The binder covered a largely hydrophobic patch of β-strands and neighbouring loops on the tail terminator protein from Caudoviricetes. It was an 82-residue minibinder that met this surface with its own strands and a loop. All structures and binding outcomes described here were predicted by computation, and none was measured.

Target sequence: MSDPYAELVSYLHEAGQVVYTELPHDAPLHRLPCIDLQPAGPDVRLGGLNALGGDLVSIDVDLYVPVAYWQAGKAAEHARALRHHLSRFRIQSMCVVDVTRPKKLPDRNEHIRRLGMTATLAVMA

Starting binder sequence: GTVIVVFIKGKTVSILIKQGKEFTPFPEEVKDIKNATIEVKAKDHTYKIVIKDGKIKVTDLNSGSEEELKLDYLMHLFHLPN

Here is the predicted structure of the unmutated complex.
Amino acid sequence: MSDPYAELVSYLHEAGQVVYTELPHDAPLHRLPCIDLQPAGPDVRLGGLNALGGDLVSIDVDLYVPVAYWQAGKAAEHARALRHHLSRFRIQSMCVVDVTRPKKLPDRNEHIRRLGMTATLAVMA
Amino acid sequence: GTVIVVFIKGKTVSILIKQGKEFTPFPEEVKDIKNATIEVKAKDHTYKIVIKDGKIKVTDLNSGSEEELKLDYLMHLFHLPN
């Protein structure tokens, strides 16, 4: 069974993105812009009598950027492009079926701005 | 819009239709995966999936919206505008 996090990391890396699934303590100032992928709740089993073994997997996709990048309008443009790119993800066993509209998320670090979206994947056995 | 996923494994055609926040799965079985027609109903819409001539086409019979992709045995991802 393919790991949706590993597959998304590979897909985003091929698009030139810096991607983490475990954000380093010091990462916000060293490798920006960057993307953090985290679980967005429990997987949802796709039901049916034939039991095709599929799940809906929701993944939070958070874009971290410097304040200057944000103030220049580059963060909104980047998040829009990222959303579009995610919506086209498909491989043999999984694909993205939904990506929410990016929204500003709070961050304690005054030098950082965050835009978050949630990707929902259909993952088949 | 409406998102439709068609996954093909052997003779099984698994269809997942996303309308707004709702997901409706349809497990279908066909005799010939290279030449098949499947109709499924999700909410108020009937969708026709046609596999023919190395292509897969999904039509929303209620709106007339459709999209056609090359049949390449990956998950086929359709985005219909309605």

## Step 1: Leu74Ile

Binder Leu74, in the loop, rested against target Arg90, Ile91 and Gln92. Leu74Ile was flagged for a possible loss of predicted affinity, and the starting design remained the running best. The variant could not be placed reliably on the target. Since isoleucine is the same size as leucine, its branching near the backbone may have suited the loop poorly.

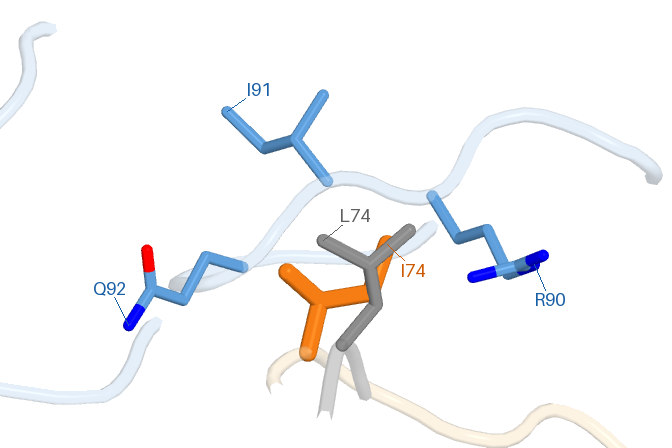
Leu74Ile overlaid on the earlier design's pose, with the old side chain gray, the new one orange, and target Arg90, Ile91 and Gln92 blue. Only one of the repeated predictions is pictured each time, with dashes for its possible hydrogen bonds; only those that persist from model to model count as bonds in the text.

## Step 2: Phe23Gly

Phe23Gly removed a ring in the binder's third strand that lay on target Leu56 and Val97. The variant was predicted to bind far more loosely than the running best and was dropped. No dependable pose emerged. Glycine probably left those hydrophobic residues uncovered and made the strand more flexible.

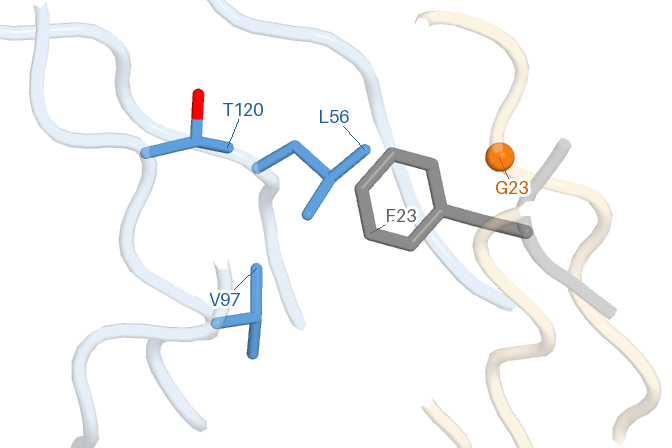
Phe23Gly beside target Leu56, Val97 and Thr120.

## Step 3: Phe7Leu and Lys18Glu

Binder Phe7, in the first strand, touched target Met124, while Lys18, in the second, lay along target Val97 and formed a salt bridge with Asp98. Phe7Leu with Lys18Glu was expected to weaken the complex greatly and was discarded. The binding geometry was uncertain. Repulsion between glutamate and Asp98, the missing aromatic ring, or both could have been responsible.

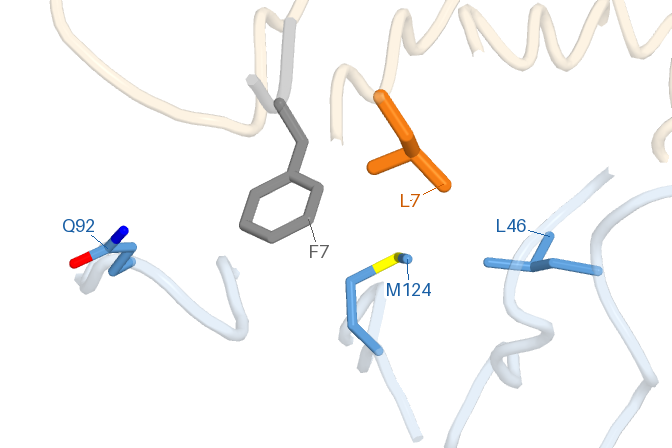
Phe7Leu with target Leu46, Gln92 and Met124.

## Step 4: Met75Pro

Met75Pro changed a binder loop residue that reached target Ser93, Met94, Cys95 and Met124. In the prediction, this form performed far better than the running best and replaced it.

Pro75 nestled against target Ile91, Gln92 and Cys95, with a backbone hydrogen bond to Arg90. Binder Phe7 gained target Met94 and Ala122, although binder Val5 left Cys95 and Leu74 left Gln92. Proline may have stiffened the loop in a useful shape while freeing room for Phe7.

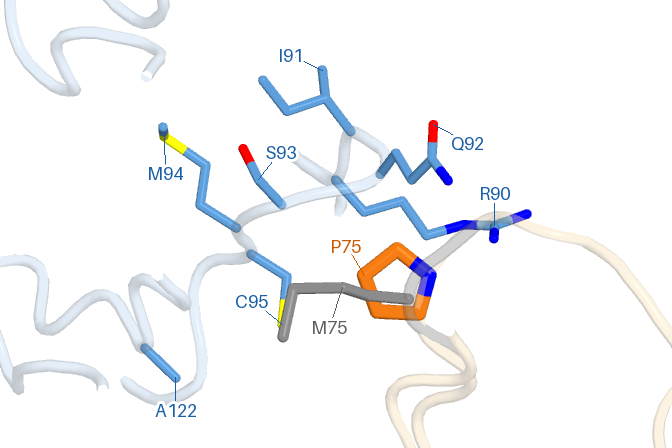
Met75Pro against target Arg90 through Cys95 and Ala122.

## Step 5: Lys9Asp and Pro75Met

Lys9Asp altered a first-strand binder residue that grazed target Ala125, and Pro75Met removed the proline from target Ile91, Gln92 and Cys95. With both applied, predicted binding fell sharply, so neither was kept.

Asp9 only brushed target Leu52. Met75 returned to target Met94 and Met124, and binder Phe7 lost Met94 and Ala122. The backbone bond to Arg90 survived, suggesting that proline's value lay in shape and packing, though the charge reversal at position 9 may also have mattered.

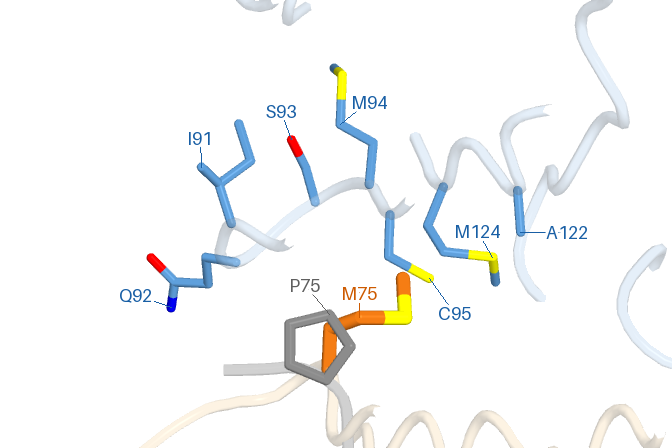
Pro75Met with target Ile91 through Cys95, Ala122 and Met124.

## Step 6: Lys9Phe and Phe23Tyr

Lys9Phe replaced the binder lysine near target Ala125, and Phe23Tyr added a hydroxyl to the ring over target Leu56 and Val97. The computed verdict was improved binding, and the pair joined the running best.

Phe9 lay against target Gln92 and Met124, while Tyr23 kept the old ring's partners. Extra hydrophobic burial by Phe9 was a plausible cause, but neither mutation was tried alone.

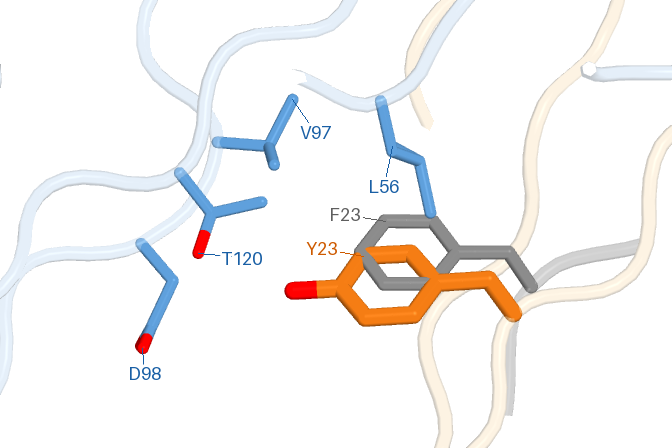
Phe23Tyr near target Leu56, Val97, Asp98 and Thr120.

## Step 7: Pro25Glu and Leu77Val

Binder Pro25, in the third strand, sat on target Gly47, and Leu77, in the eighth, on target Cys95. Pro25Glu with Leu77Val drew a flag for a possible large loss of predicted affinity and was set aside.

Glu25 met target Leu46 and hydrogen-bonded to the Gly47 backbone, but Val77 hardly reached Cys95. Binder Phe7 also lost target Met94, and Phe9 lost Gln92. The new bond apparently could not offset the thinner packing.

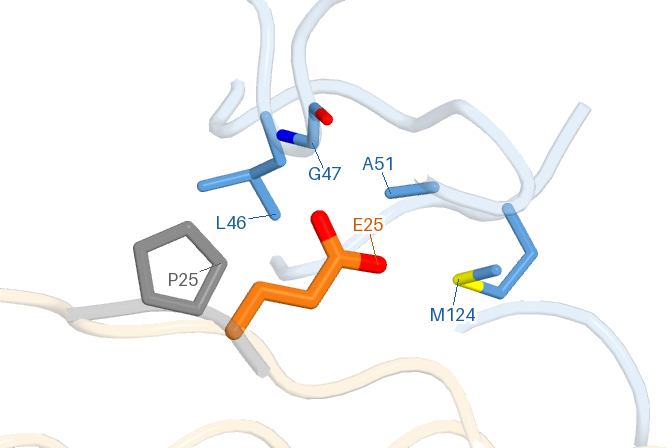
Pro25Glu beside target Leu46, Gly47, Ala51 and Met124.

## Step 8: Leu74Tyr and Pro75Arg

Leu74Tyr and Pro75Arg changed the binder loop where leucine touched target Arg90 and Ile91 and proline touched Ile91, Gln92 and Cys95. The variant was modelled as much looser than the running best, which stood. It had no trustworthy pose, so crowding by two large side chains and the loss of proline's rigidity were only candidate explanations.

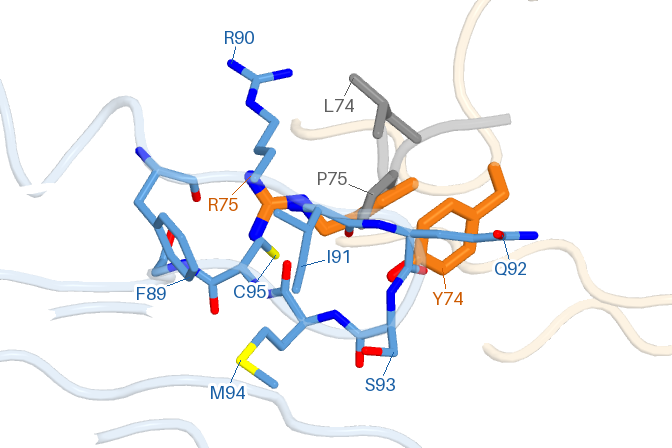
Pro75Arg and Leu74Tyr overlaid on the earlier design's pose, with target Phe89 through Val96.

## Step 9: Leu16Arg and Leu74Met

Binder Leu16, in the second strand, leaned on target Leu46, and Leu74 on target Arg90 and Ile91. Leu16Arg with Leu74Met was expected to weaken the complex severely and was not retained.

Met74 kept leucine's partners, but Arg16 merely skimmed target Asp55, Val123 and Met124. The binder shifted, parting its Lys18 from target Asp98 and its Pro25 from Gly47. Putting a charge into a hydrophobic contact seemed the likelier cause.

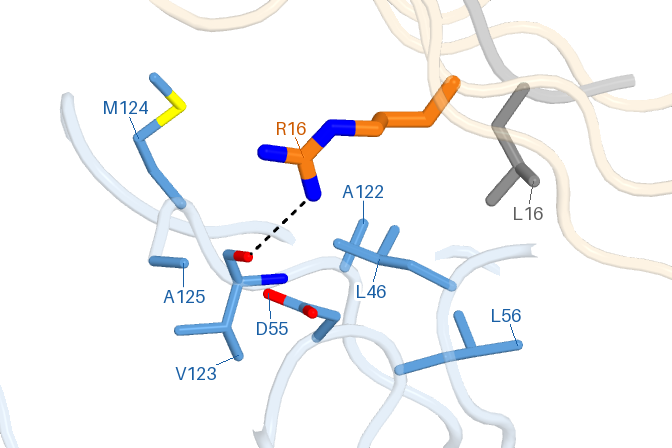
Leu16Arg among target Leu46, Asp55, Leu56 and Ala122 through Ala125.

## Step 10: Ser14Thr and Lys18Tyr

In the binder's second strand, Ser14 lightly touched target Met124 and Lys18 lay against target Asp98. The form carrying Ser14Thr and Lys18Tyr performed far worse in the prediction than the running best and was dropped. No clear placement was found. Losing the positive charge beside Asp98 would fit step 3, although neither step isolated that change.

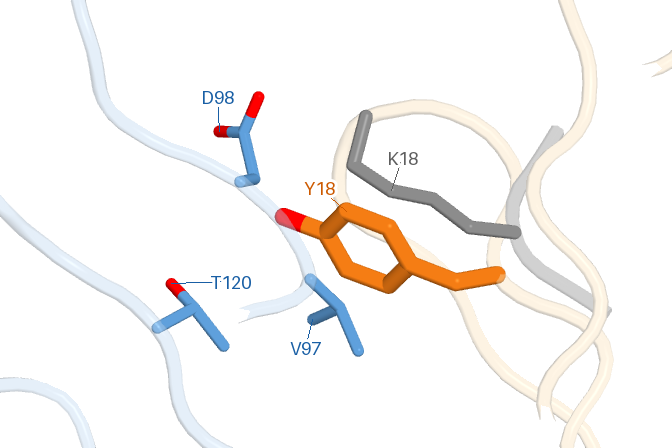
Lys18Tyr next to target Val97, Asp98 and Thr120.

## Step 11: Ser14Ala and Leu74Asn

Ser14Ala trimmed the binder serine near target Met124, and Leu74Asn put an amide where leucine met target Arg90 and Ile91. With these applied, modelled binding was reduced, and the running best stayed.

Ala14 just grazed target Leu52. Asn74 moved to target Gln92, making a backbone hydrogen bond, and binder Tyr73 took over Arg90. Binder Pro75 lost Ile91 and Gln92, so a less snug seating of the loop may have been the cost.

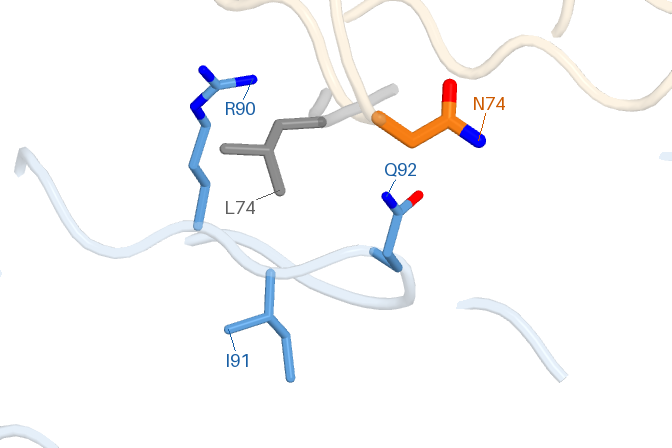
Leu74Asn with target Arg90, Ile91 and Gln92.

## Step 12: Phe7Val, Pro27Met and Leu74Phe

Binder Phe7 covered target Ser93, Met94, Ala122 and Met124; Pro27, in the third strand, met target Asn50; and Leu74 met target Arg90 and Ile91. The predicted verdict on Phe7Val, Pro27Met and Leu74Phe was greatly reduced binding, and all were discarded. The pose was unresolved. Valine probably could not fill the space left by Phe7, though the other mutations may have contributed.

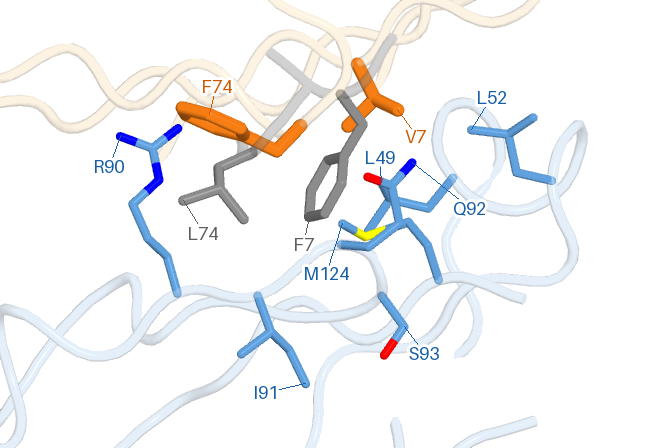
Phe7Val and Leu74Phe with target Leu49, Leu52, Arg90 through Ser93 and Met124.

## Step 13: Pro25Ala, Pro27Glu and Leu74Arg

Pro25Ala and Pro27Glu replaced the binder prolines on target Gly47 and Asn50, and Leu74Arg replaced the leucine on target Arg90 and Ile91. The trio was flagged for a possible gain in predicted affinity and became the running best.

Ala25 met target Leu49. Glu27 lay along target Leu49, Asn50 and Ala51, hydrogen-bonding to the backbone of the last two, and binder Val5 regained Cys95. Arg74 kept leucine's contacts despite the like charge of Arg90. A carboxylate suits a loop's exposed backbone amides, which may have outweighed that repulsion, but the credit could not be divided.

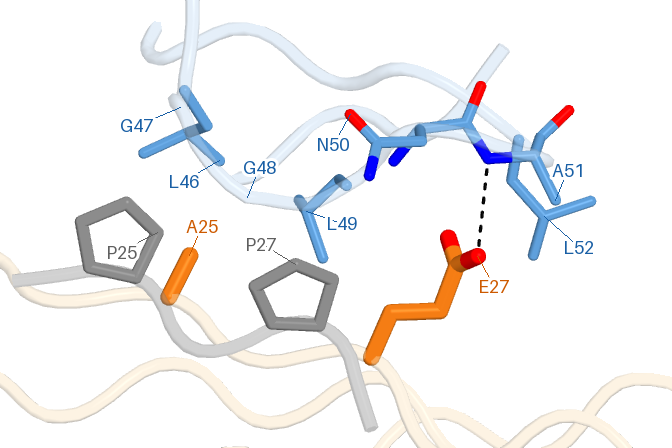
Pro27Glu and Pro25Ala along target Leu46 through Leu52.

## Step 14: Val3Ile and Leu16Ile

Binder Val3, in the first strand, scarcely reached target Val97, while Leu16 rested on target Leu46. Val3Ile with Leu16Ile was computed to be about on par with the running best and was not carried forward.

Ile3 made fuller contact with Val97 and Ile16 held Leu46, but binder Tyr23 lost Val97 and Leu77 lost Cys95. The hydrophobic gains and losses seemingly cancelled.

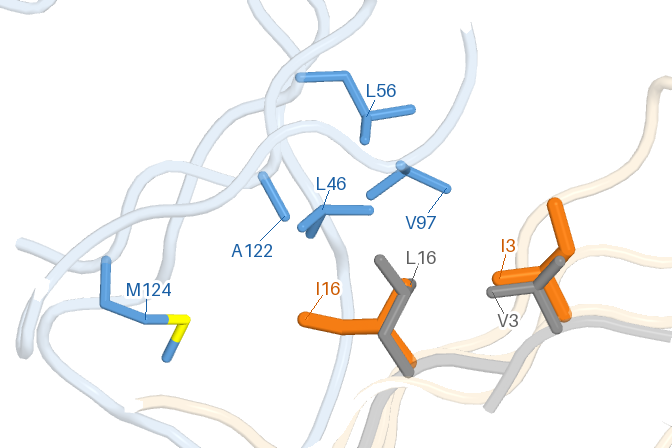
Leu16Ile and Val3Ile with target Leu46, Leu56, Val97, Ala122 and Met124.

## Step 15: Ser14Thr and Arg74Asp

Binder Ser14 skirted target Leu49, Leu52 and Met124, and Arg74 lay on target Arg90 and Ile91. Ser14Thr with Arg74Asp was expected to leave the complex far weaker, and the running best held.

Thr14 pressed against both leucines. Asp74 formed no salt bridge with Arg90, instead bonding backbone to backbone with target Ser93. Binder Tyr73 bonded to Arg90, while Phe7 lost target Ser93, Met94 and Ala122. Either the rearranged loop or the bulkier threonine may have unseated that ring.

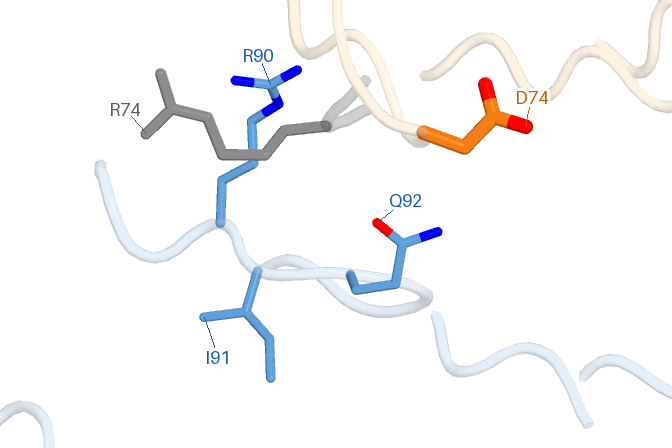
Arg74Asp beside target Arg90, Ile91 and Gln92.

## Step 16: Glu27Leu

Glu27Leu removed the binder carboxylate that lay by target Leu49 and bonded to the backbone of Asn50 and Ala51. This form was predicted to perform far worse than the running best and was rejected.

Leu27 touched only target Leu52. Binder Phe7 lost target Ser93 and Met94, and Leu16 lost Leu46. As a lone mutation, it suggested that glutamate's hydrogen bonds helped position the wider interface.

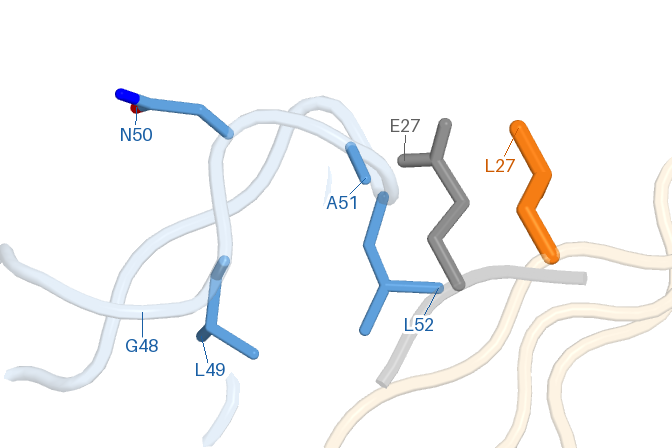
Glu27Leu against target Gly48 through Leu52.

## Step 17: Ser14Ala and Leu77Ile

Ser14Ala changed the binder serine at the fringe of target Leu49, Leu52 and Met124, and Leu77Ile reshaped the side chain on target Cys95. With both applied, predicted binding was enhanced, and both were adopted.

Each new residue kept its predecessor's partners, so local contacts did not explain the gain. Elsewhere, binder Phe9 reached target Ser93, and Glu27 added hydrogen bonds to the backbone of target Gly48 and Leu52, perhaps reflecting a subtle resettling.

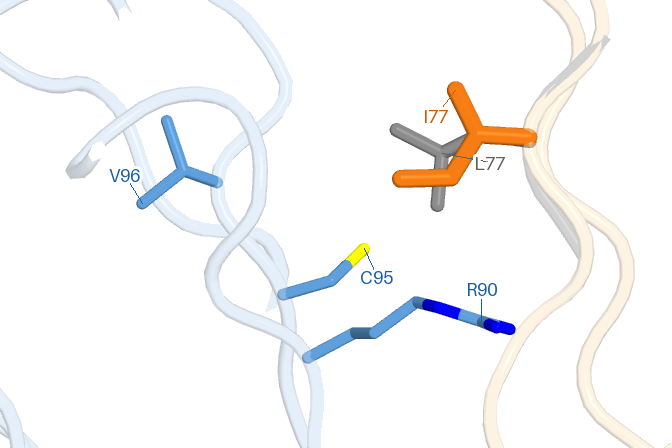
Leu77Ile near target Arg90, Cys95 and Val96.

## The overall best design

The step 17 design was the best overall, with a confidently modelled interface and far better predicted binding than the start. It carried Lys9Phe, Ser14Ala, Phe23Tyr, Pro25Ala, Pro27Glu, Leu74Arg, Met75Pro and Leu77Ile.

Final binder sequence: GTVIVVFIFGKTVAILIKQGKEYTAFEEEVKDIKNATIEVKAKDHTYKIVIKDGKIKVTDLNSGSEEELKLDYRPHIFHLPN

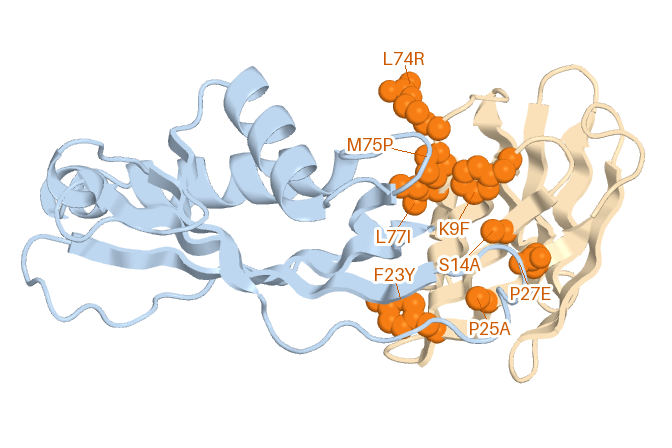
The final complex, with the target pale blue, the binder pale orange and side chains that differ from the start as orange spheres.

## What the target wants from a binder

Single mutations gave the firmest lessons. The predictions favored proline at binder position 75 against target Ile91, Gln92 and Cys95, glutamate at 27 to bond with the target backbone around Asn50, and an aromatic ring at 23 over target Leu56 and Val97.

On the less direct evidence of combined mutations, they favored phenylalanines at binder positions 7 and 9 around target Met124, leucine or isoleucine at 16 and 77 for target Leu46 and Cys95, lysine at 18 beside target Asp98, and small residues at 14 and 25. Position 74 accommodated leucine or arginine along target Arg90 and Ile91.

The predictions disfavored glycine at 23, leucine at 27 and isoleucine at 74. They also went against variants that included a smaller residue at 7, threonine at 14, arginine at 16, a replacement for Lys18, valine at 77, or a short polar or aromatic residue at 74. New hydrogen bonds did not rescue variants that gave up packing by binder Phe7 or Pro75.